# Nanobody mutants against a bacterial MmcQ-like protein

The nanobody covered a patch of beta strands and adjoining loops on a bacterial MmcQ-like protein, a surface where charged side chains lay among aromatic and aliphatic ones. All structures and binding outcomes here were predicted from models of the two proteins in complex, and none was measured.

Target sequence: MNLNKAKTFCRSLPGAIESVKWGEVLVFTVGEKMFACTDADGESNRISFKVEDERFLELSDRPGFVPAPYLARAKWVMIEDVKTVAEDEAKALLRRSYELVFAKLSKKMQREIGEQV

Starting nanobody sequence: QLQLVESGGGLVQPGGSLRLSCEASGFTSSKYDPGWYRQAPGKQRELVAFIVNGTILLTADSVKGRFTISRDNAKNTVYLQMNSLRPEDTAIYYCAADVLESRQFITYWGKGTPVTVSS

Computed backbone of the complex, before any changes:
Amino acid sequence: MNLNKAKTFCRSLPGAIESVKWGEVLVFTVGEKMFACTDADGESNRISFKVEDERFLELSDRPGFVPAPYLARAKWVMIEDVKTVAEDEAKALLRRSYELVFAKLSKKMQREIGEQV
Amino acid sequence: QLQLVESGGGLVQPGGSLRLSCEASGFTSSKYDPGWYRQAPGKQRELVAFIVNGTILLTADSVKGRFTISRDNAKNTVYLQMNSLRPEDTAIYYCAADVLESRQFITYWGKGTPVTVSS
Repeated sequence: MNLNKAKTFCRSLPGAIESVKWGEVLVFTVGEKMFACTDADGESNRISFKVEDERFLELSDRPGFVPAPYLARAKWVMIEDVKTVAEDEAKALLRRSYELVFAKLSKKMQREIGEQV
Repeated sequence: QLQLVESGGGLVQPGGSLRLSCEASGFTSSKYDPGWYRQAPGKQRELVAFIVNGTILLTADSVKGRFTISRDNAKNTVYLQMNSLRPEDTAIYYCAADVLESRQFITYWGKGTPVTVSS
């Protein structure tokens, strides 16, 4: 996987919005809730995302993965370099993060996002 | 009208504590991410602490272990508990709310509450 393809995939998810927060973090949101983030300047190939609680320890201990800085208590992991992960696996992890965040949106918000599609 | 009003600033001795409050009005509590920035004289405004996705606590390295952000959704109020204060914490502290509008986060700001840490 490469970082540009990962970003394009995140943008393609229903209702996903790309924006910059805190001056230096590129975030991807659904229903105003972040589901992925990376560096806005593009100088790294790292990306962070939400995982299931039961998978957090497994994924965090995997080579090339770490608990996401500042986000680990919320069960976020970071791929240190997306080039080390197969494209279909990276997409599956990012889609799952989106799904976990989407499922916790209000029912109103879930319907509003579905109506945009 | 969207409005953020800070309180709890003041003069405190080094090693002391303060608790800042920020009341938000006109905001839907599920629709914004609240936090605190500060600006010392002659410096750029910097992030202090933020709540992301309603539950994720971001805290600047310079204040980790000393400052704690919390939120009371029933009162639509965000708190910053500041412990072990140092002279370098002297700044105007601003409440902030990030709202996603038109594909961009827009930050709403309070007027600020001054904090002075001095003997």

Residues were numbered sequentially along each chain, not by an antibody scheme. In the starting model, binder Asp33 in CDR1 and Asp98 in CDR3 both formed salt bridges with target Lys21. Further along CDR3, Leu100 lay against target Ile17 and Glu32, Arg103 against Ile17, and Phe105 across Ser19, Lys21 and Thr29. The binder's CDR2 and nearby framework covered target Trp22, Lys33, Met34, Tyr70, Leu71 and Ala74.

Each mutant was built on the reference, meaning the best design up to that point, and compared with it. The starting nanobody was the first reference.

Mutant 1. Asp98 to Trp and Phe105 to Pro, both in CDR3, greatly reduced predicted binding. Asp98 had paired with the charge of target Lys21, while Phe105 had rested on that lysine and its strand neighbours. The mutant could not be placed reliably on the target, so its contacts were unknown. Either the lost charge or proline's restriction of the backbone could have been responsible.

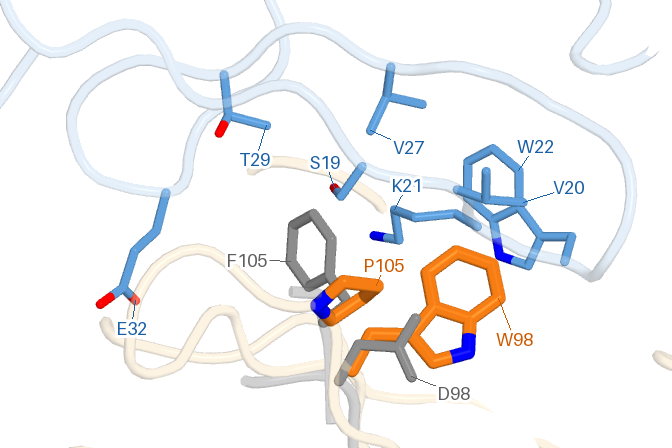
Phe105 to Pro and Asp98 to Trp laid onto the reference pose near target Ser19, Lys21, Trp22 and Thr29, with old side chains gray, new ones orange and target residues blue. Only one of the repeated predictions is pictured each time, with dashes for its possible hydrogen bonds; the discussion ignores those that don't recur across predictions.

Mutant 2. Ser30 to Asp in CDR1 and Phe105 to Tyr in CDR3 greatly improved predicted binding. Tyr105 kept the ring's contacts with target Ser19 and Lys21 and met Val27 in place of Thr29. Ser30 had only grazed target Lys33, and Asp30 remained peripheral, brushing Glu32 and Lys33. An acid near a lysine may have helped, as may a hydroxyl on a partly polar strand surface, but the two effects were not separated. Both mutations were carried into the new reference.

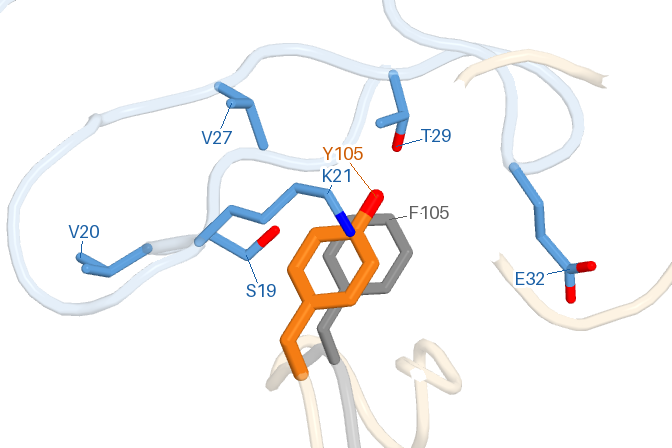
Phe105 to Tyr beside target Ser19, Lys21, Val27 and Thr29.

Mutant 3. The predicted effect of Asn53 to Ile with Leu58 to Ile, both in CDR2, was strongly negative. Asn53 had sat against target Lys33 and Met34 and hydrogen-bonded to the Met34 backbone, and Leu58 had touched target Trp22 and Tyr70. No dependable binding mode emerged. An isoleucine side chain could not have made that hydrogen bond, although the altered branching at position 58 may also have mattered.

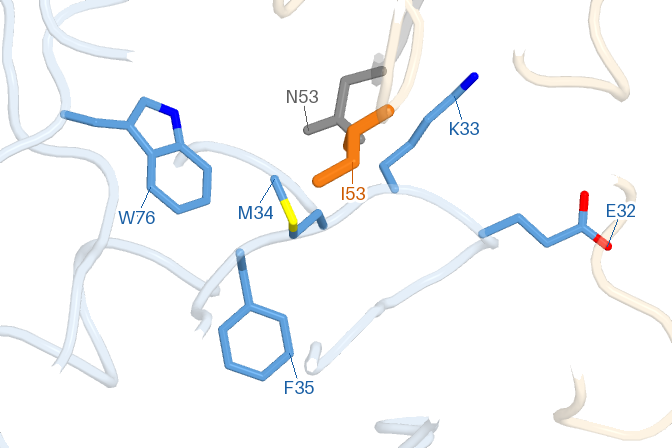
Asn53 to Ile laid onto the reference pose near target Lys33, Met34 and Trp76.

Mutant 4. Pairing Asn53 to Ile with Arg103 to Pro sharply reduced predicted binding. The mutations removed the amide that had bonded to target Met34 and the CDR3 side chain that had leaned on target Ile17, and the resulting complex was uncertain. Ile53 was a suspect because mutant 3 shared it, but proline could have distorted CDR3 independently.

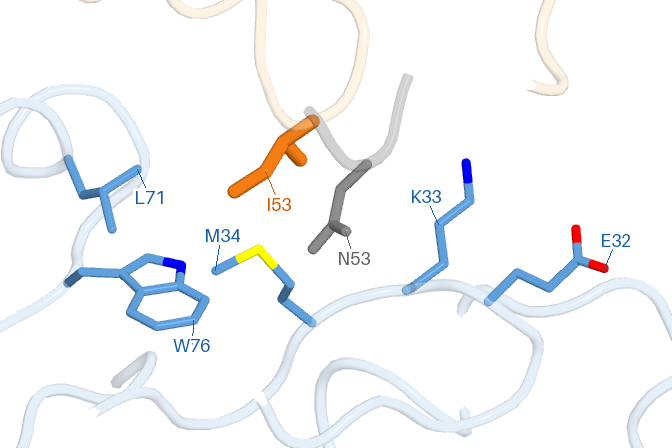
Asn53 to Ile with target Glu32, Lys33, Met34 and Leu71.

Mutant 5. Tyr105 to Leu alone had a large negative effect on predicted binding. The tyrosine had spanned target Ser19, Lys21 and Val27, whereas the leucine mutant had no trustworthy placement. Hydrophobicity was evidently not enough here, and leucine's forked end may have fitted the strand surface less well than a flat ring.

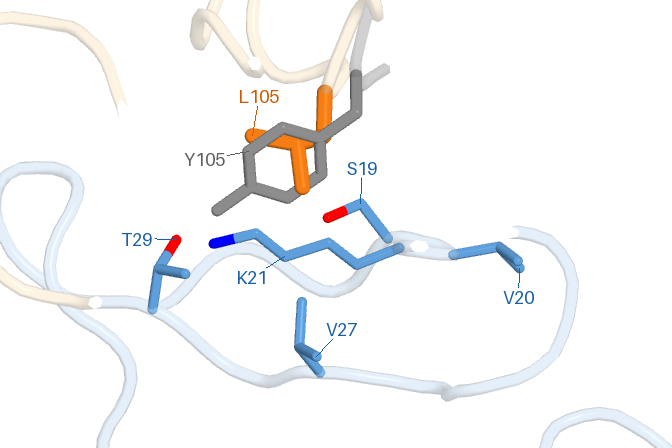
Tyr105 to Leu next to target Ser19, Lys21 and Val27.

Mutant 6. With Asp98 to Tyr and Tyr105 to Asn, predicted binding was much reduced. Both original residues had engaged target Lys21, one through charge and the other through packing. The model was too uncertain to assign new contacts. A neutral ring could not replace the salt bridge, and a short amide offered little packing surface, so either mutation could have contributed.

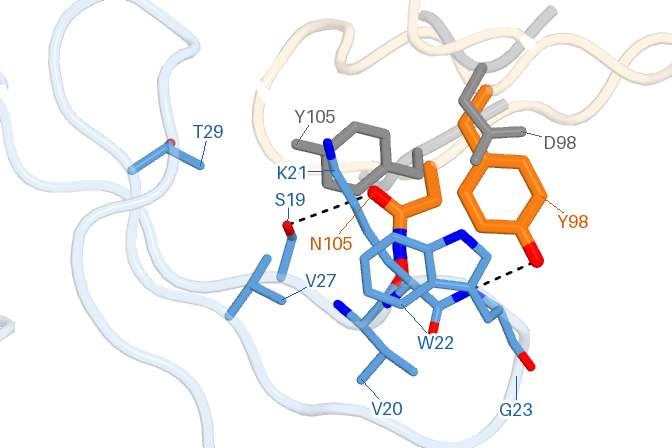
Tyr105 to Asn and Asp98 to Tyr around target Ser19, Lys21, Trp22 and Val27.

Mutant 7. Asp98 to Trp together with Arg103 to Tyr gave a strongly negative predicted effect. Aromatic rings replaced the CDR3 partners of target Lys21 and Ile17, and the nanobody found no convincing orientation. As in mutants 1 and 6, the acid at position 98 was gone, but a second mutation again clouded its role.

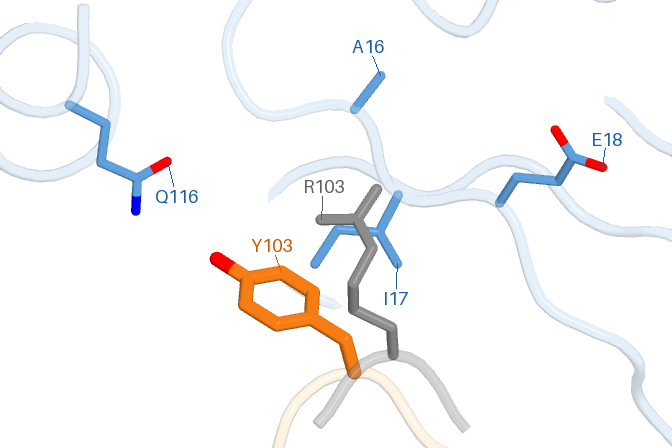
Arg103 to Tyr laid onto the reference pose near target Ala16, Ile17 and Glu18.

Mutant 8. On its own, Asn53 to Asp greatly reduced predicted binding. Asn53 had fitted against target Lys33 and Met34, and although aspartate is almost the same shape, it gave no reliable complex. This suggested that the bond to the Met34 backbone needed the amide as a hydrogen donor, or that a charge was poorly tolerated so close to the backbone. The nearby positive charge of Lys33 apparently did not compensate.

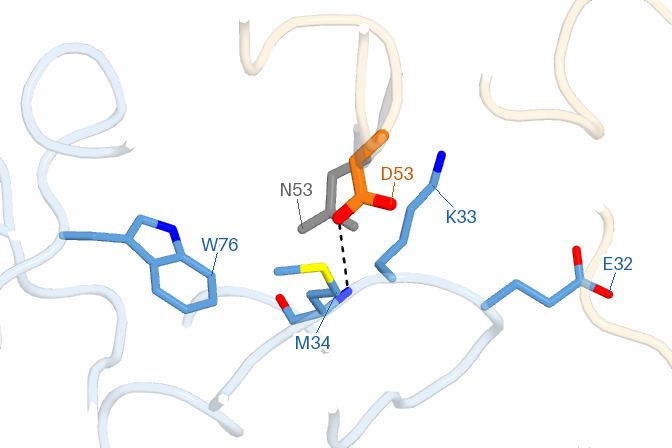
Asn53 to Asp beside target Glu32, Lys33, Met34 and Trp76.

Mutant 9. Predicted binding was heavily reduced by Asn53 to Asp combined with Tyr105 to Gln. The amide facing target Met34 and the ring over target Ser19, Lys21 and Val27 were both replaced, and the new interface could not be defined. Since Asp53 alone had caused a large drop, little could be learned about glutamine at position 105.

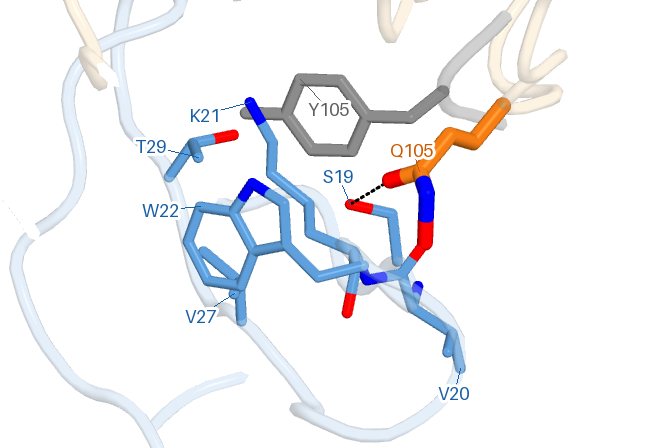
Tyr105 to Gln with target Ser19, Lys21, Val27 and Thr29.

Mutant 10. For Asp98 to Gly, the predicted effect was large and negative. Removing the side chain eliminated its salt bridge to target Lys21 and left the binding mode unresolved. This single mutation pointed to a need for the acid, although glycine might also have made CDR3 too flexible.

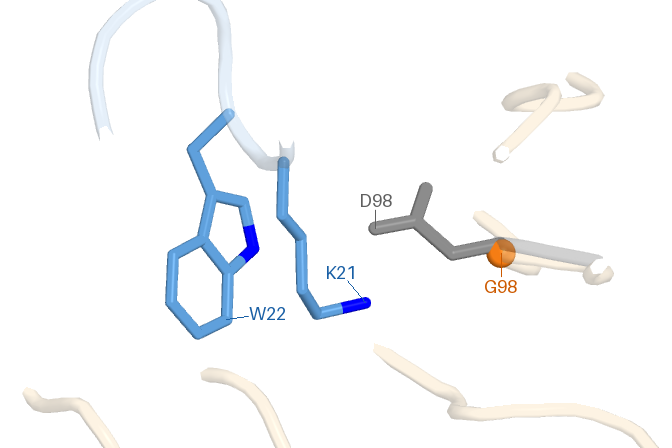
Asp98 to Gly laid onto the reference pose near target Lys21 and Trp22.

Mutant 11. Tyr105 to Met improved predicted binding. Where tyrosine had touched target Ser19, Lys21 and Val27, methionine rested only on Lys21, and binder Ile56 also lost its contact with target Leu71. The contacts therefore did not explain the gain. Possibly a flexible, unbranched chain could settle along the lysine's hydrocarbon stem, as the flat rings had and leucine perhaps could not. Met105 was kept in the new reference.

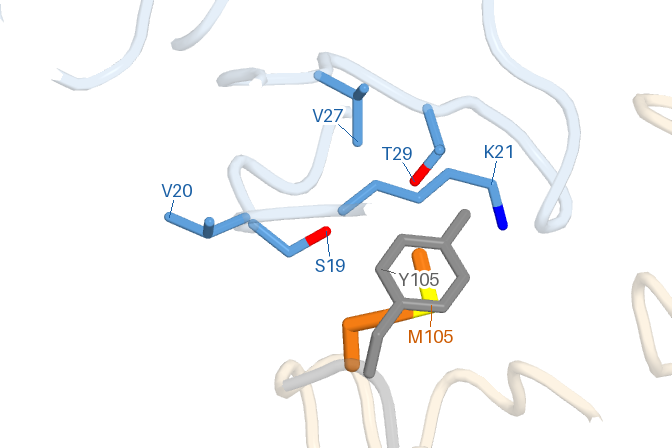
Tyr105 to Met alongside target Ser19, Lys21, Val27 and Thr29.

Mutant 12. Asp98 to Tyr, made singly, sharply reduced predicted binding. The tyrosine lay against target Lys21 and Trp22, but the aspartate's salt bridge to Lys21 was gone. Binder Lys31 also lost its packing and salt bridge with target Glu32. Taken with the glycine result, this suggested that position 98 needed its negative charge and that added aromatic contact was no substitute.

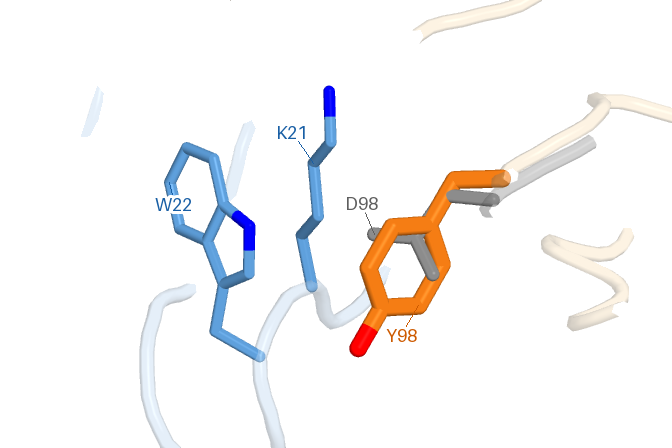
Asp98 to Tyr next to target Lys21 and Trp22.

Mutant 13. Asn53 to Asp, now on the Met105 reference, had a strongly negative predicted effect. Asn53 had still held its contacts with target Lys33 and Met34, including the backbone hydrogen bond, and the aspartate mutant could not be positioned with confidence. The preference for the neutral amide thus held with either tyrosine or methionine at position 105.

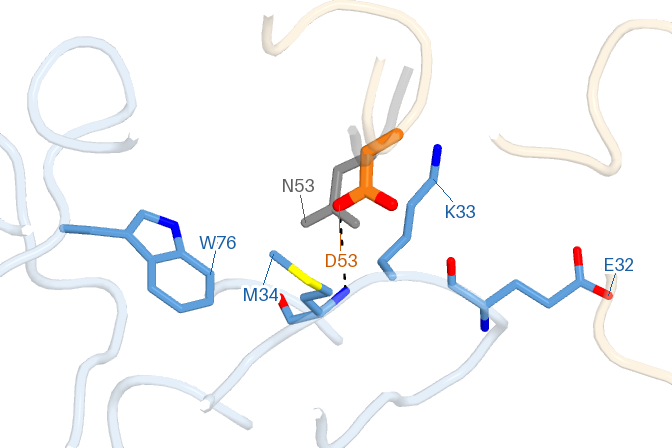
Asn53 to Asp among target Glu32, Lys33, Met34 and Trp76.

Mutant 14. Combining Asn53 to Asp with Arg103 to Gly left predicted binding greatly reduced. Besides the altered partner for target Met34, the mutant lacked the side chain that had covered target Ile17, and no credible complex was obtained. Asp53 was enough to account for the result, so the cost of losing Arg103 remained unknown.

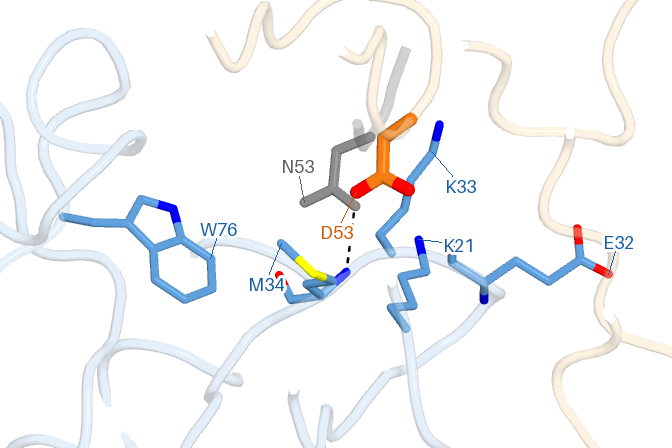
Asn53 to Asp with target Lys21, Glu32, Lys33 and Met34.

Mutant 15. Two CDR2 mutations, Phe50 to Val and Leu57 to Val, had a large negative effect on predicted binding. Position 50 still touched target Trp22, and position 57 still only skimmed target Tyr70. The losses appeared elsewhere: a backbone hydrogen bond between binder Asp30 and target Lys33, and the packing of binder Lys31 on target Glu32 and binder Arg103 on target Ile17. A smaller residue against Trp22 may have let the nanobody shift, though neither mutation was tested alone.

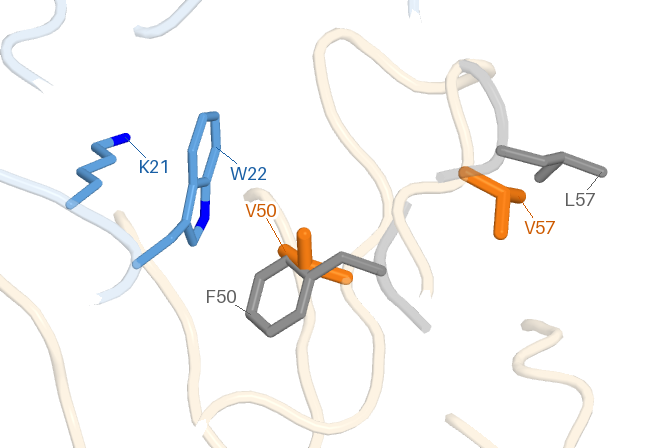
Phe50 to Val and Leu57 to Val, shown with target Lys21 and Trp22.

Mutant 16. The predicted effect of Thr55 to Asp with Leu58 to Ser, both in CDR2, was positive. Leu58 had lain against target Trp22 and Tyr70. Ser58 gave up Trp22, stayed against Tyr70 and added a hydrogen bond to its backbone, while binder Asp61 ceased to pack against that tyrosine. Position 55 had no consistent target contact before or after. The new hydrogen bond was a plausible source of the gain, but an indirect effect of Asp55 could not be excluded. Both mutations entered the reference.

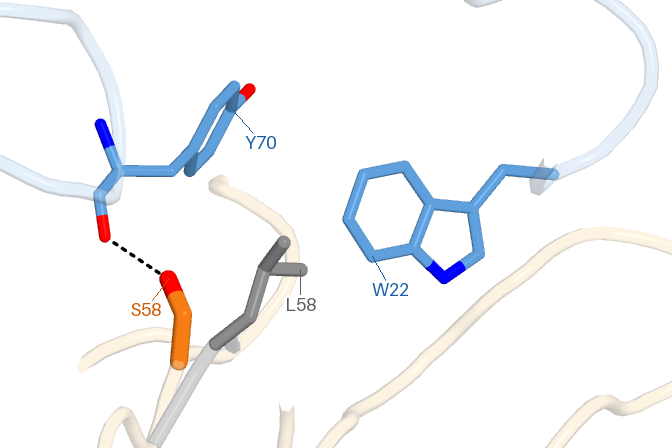
Leu58 to Ser beside target Trp22 and Tyr70.

Mutant 17. Val52 to Tyr in CDR2 and Arg103 to Phe in CDR3 greatly reduced predicted binding. Val52 had nestled against target Trp22 and Met34, and Arg103 against target Ile17. The mutant's placement was too doubtful to show what replaced those contacts. Tyrosine may have been too bulky for the valine's space, but Phe103 could also have been responsible.

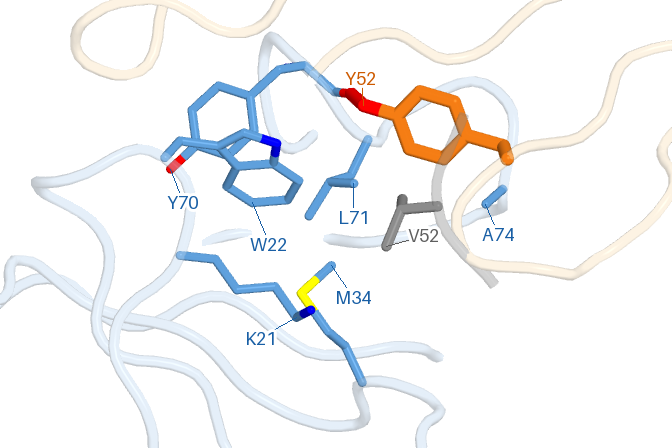
Val52 to Tyr near target Trp22, Met34, Tyr70 and Leu71.

The best design overall was mutant 16, whose predicted binding was greatly improved over the start and whose modelled interface was confident. Relative to the starting nanobody it carried Ser30 to Asp, Thr55 to Asp, Leu58 to Ser and Phe105 to Met, the last by way of tyrosine.

Final nanobody sequence: QLQLVESGGGLVQPGGSLRLSCEASGFTSDKYDPGWYRQAPGKQRELVAFIVNGDILSTADSVKGRFTISRDNAKNTVYLQMNSLRPEDTAIYYCAADVLESRQMITYWGKGTPVTVSS

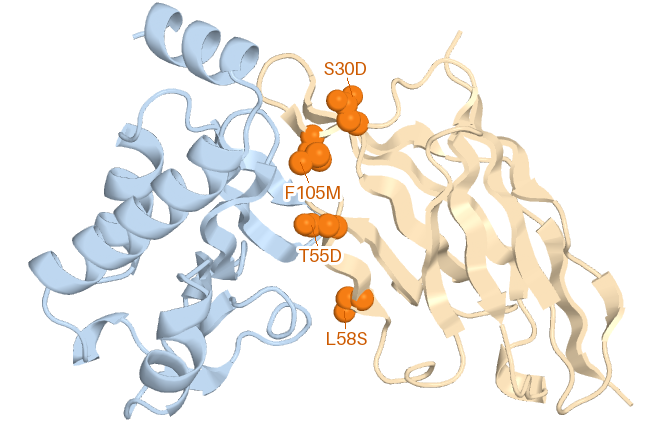
The whole final complex, with the target pale blue, the binder pale orange and the side chains that differ from the start as orange spheres.

The predictions favored a binder that surrounded target Lys21, with acids at binder positions 33 and 98 meeting its charge and position 105 packing against it. Methionine was preferred to tyrosine at 105, and tyrosine was far preferred to leucine. They also favored the neutral amide of binder Asn53 at the backbone of target Met34, with binder Leu47, Phe50 and Val52 forming a hydrophobic cover for target Trp22. A small hydrogen-bonding serine at 58 suited target Tyr70, at least alongside Asp55. Binder Lys31 paired with target Glu32, and binder Leu100 and Arg103 covered target Ile17, although none of these three was tested singly.

The clearest things to avoid, by these predictions, were losing the acid at 98, introducing one at 53 and placing leucine at 105. Isoleucine at 53, a bulky ring at 52, valines at 50 and 57, and replacements of Arg103 were also disfavored, but only on the evidence of double mutants.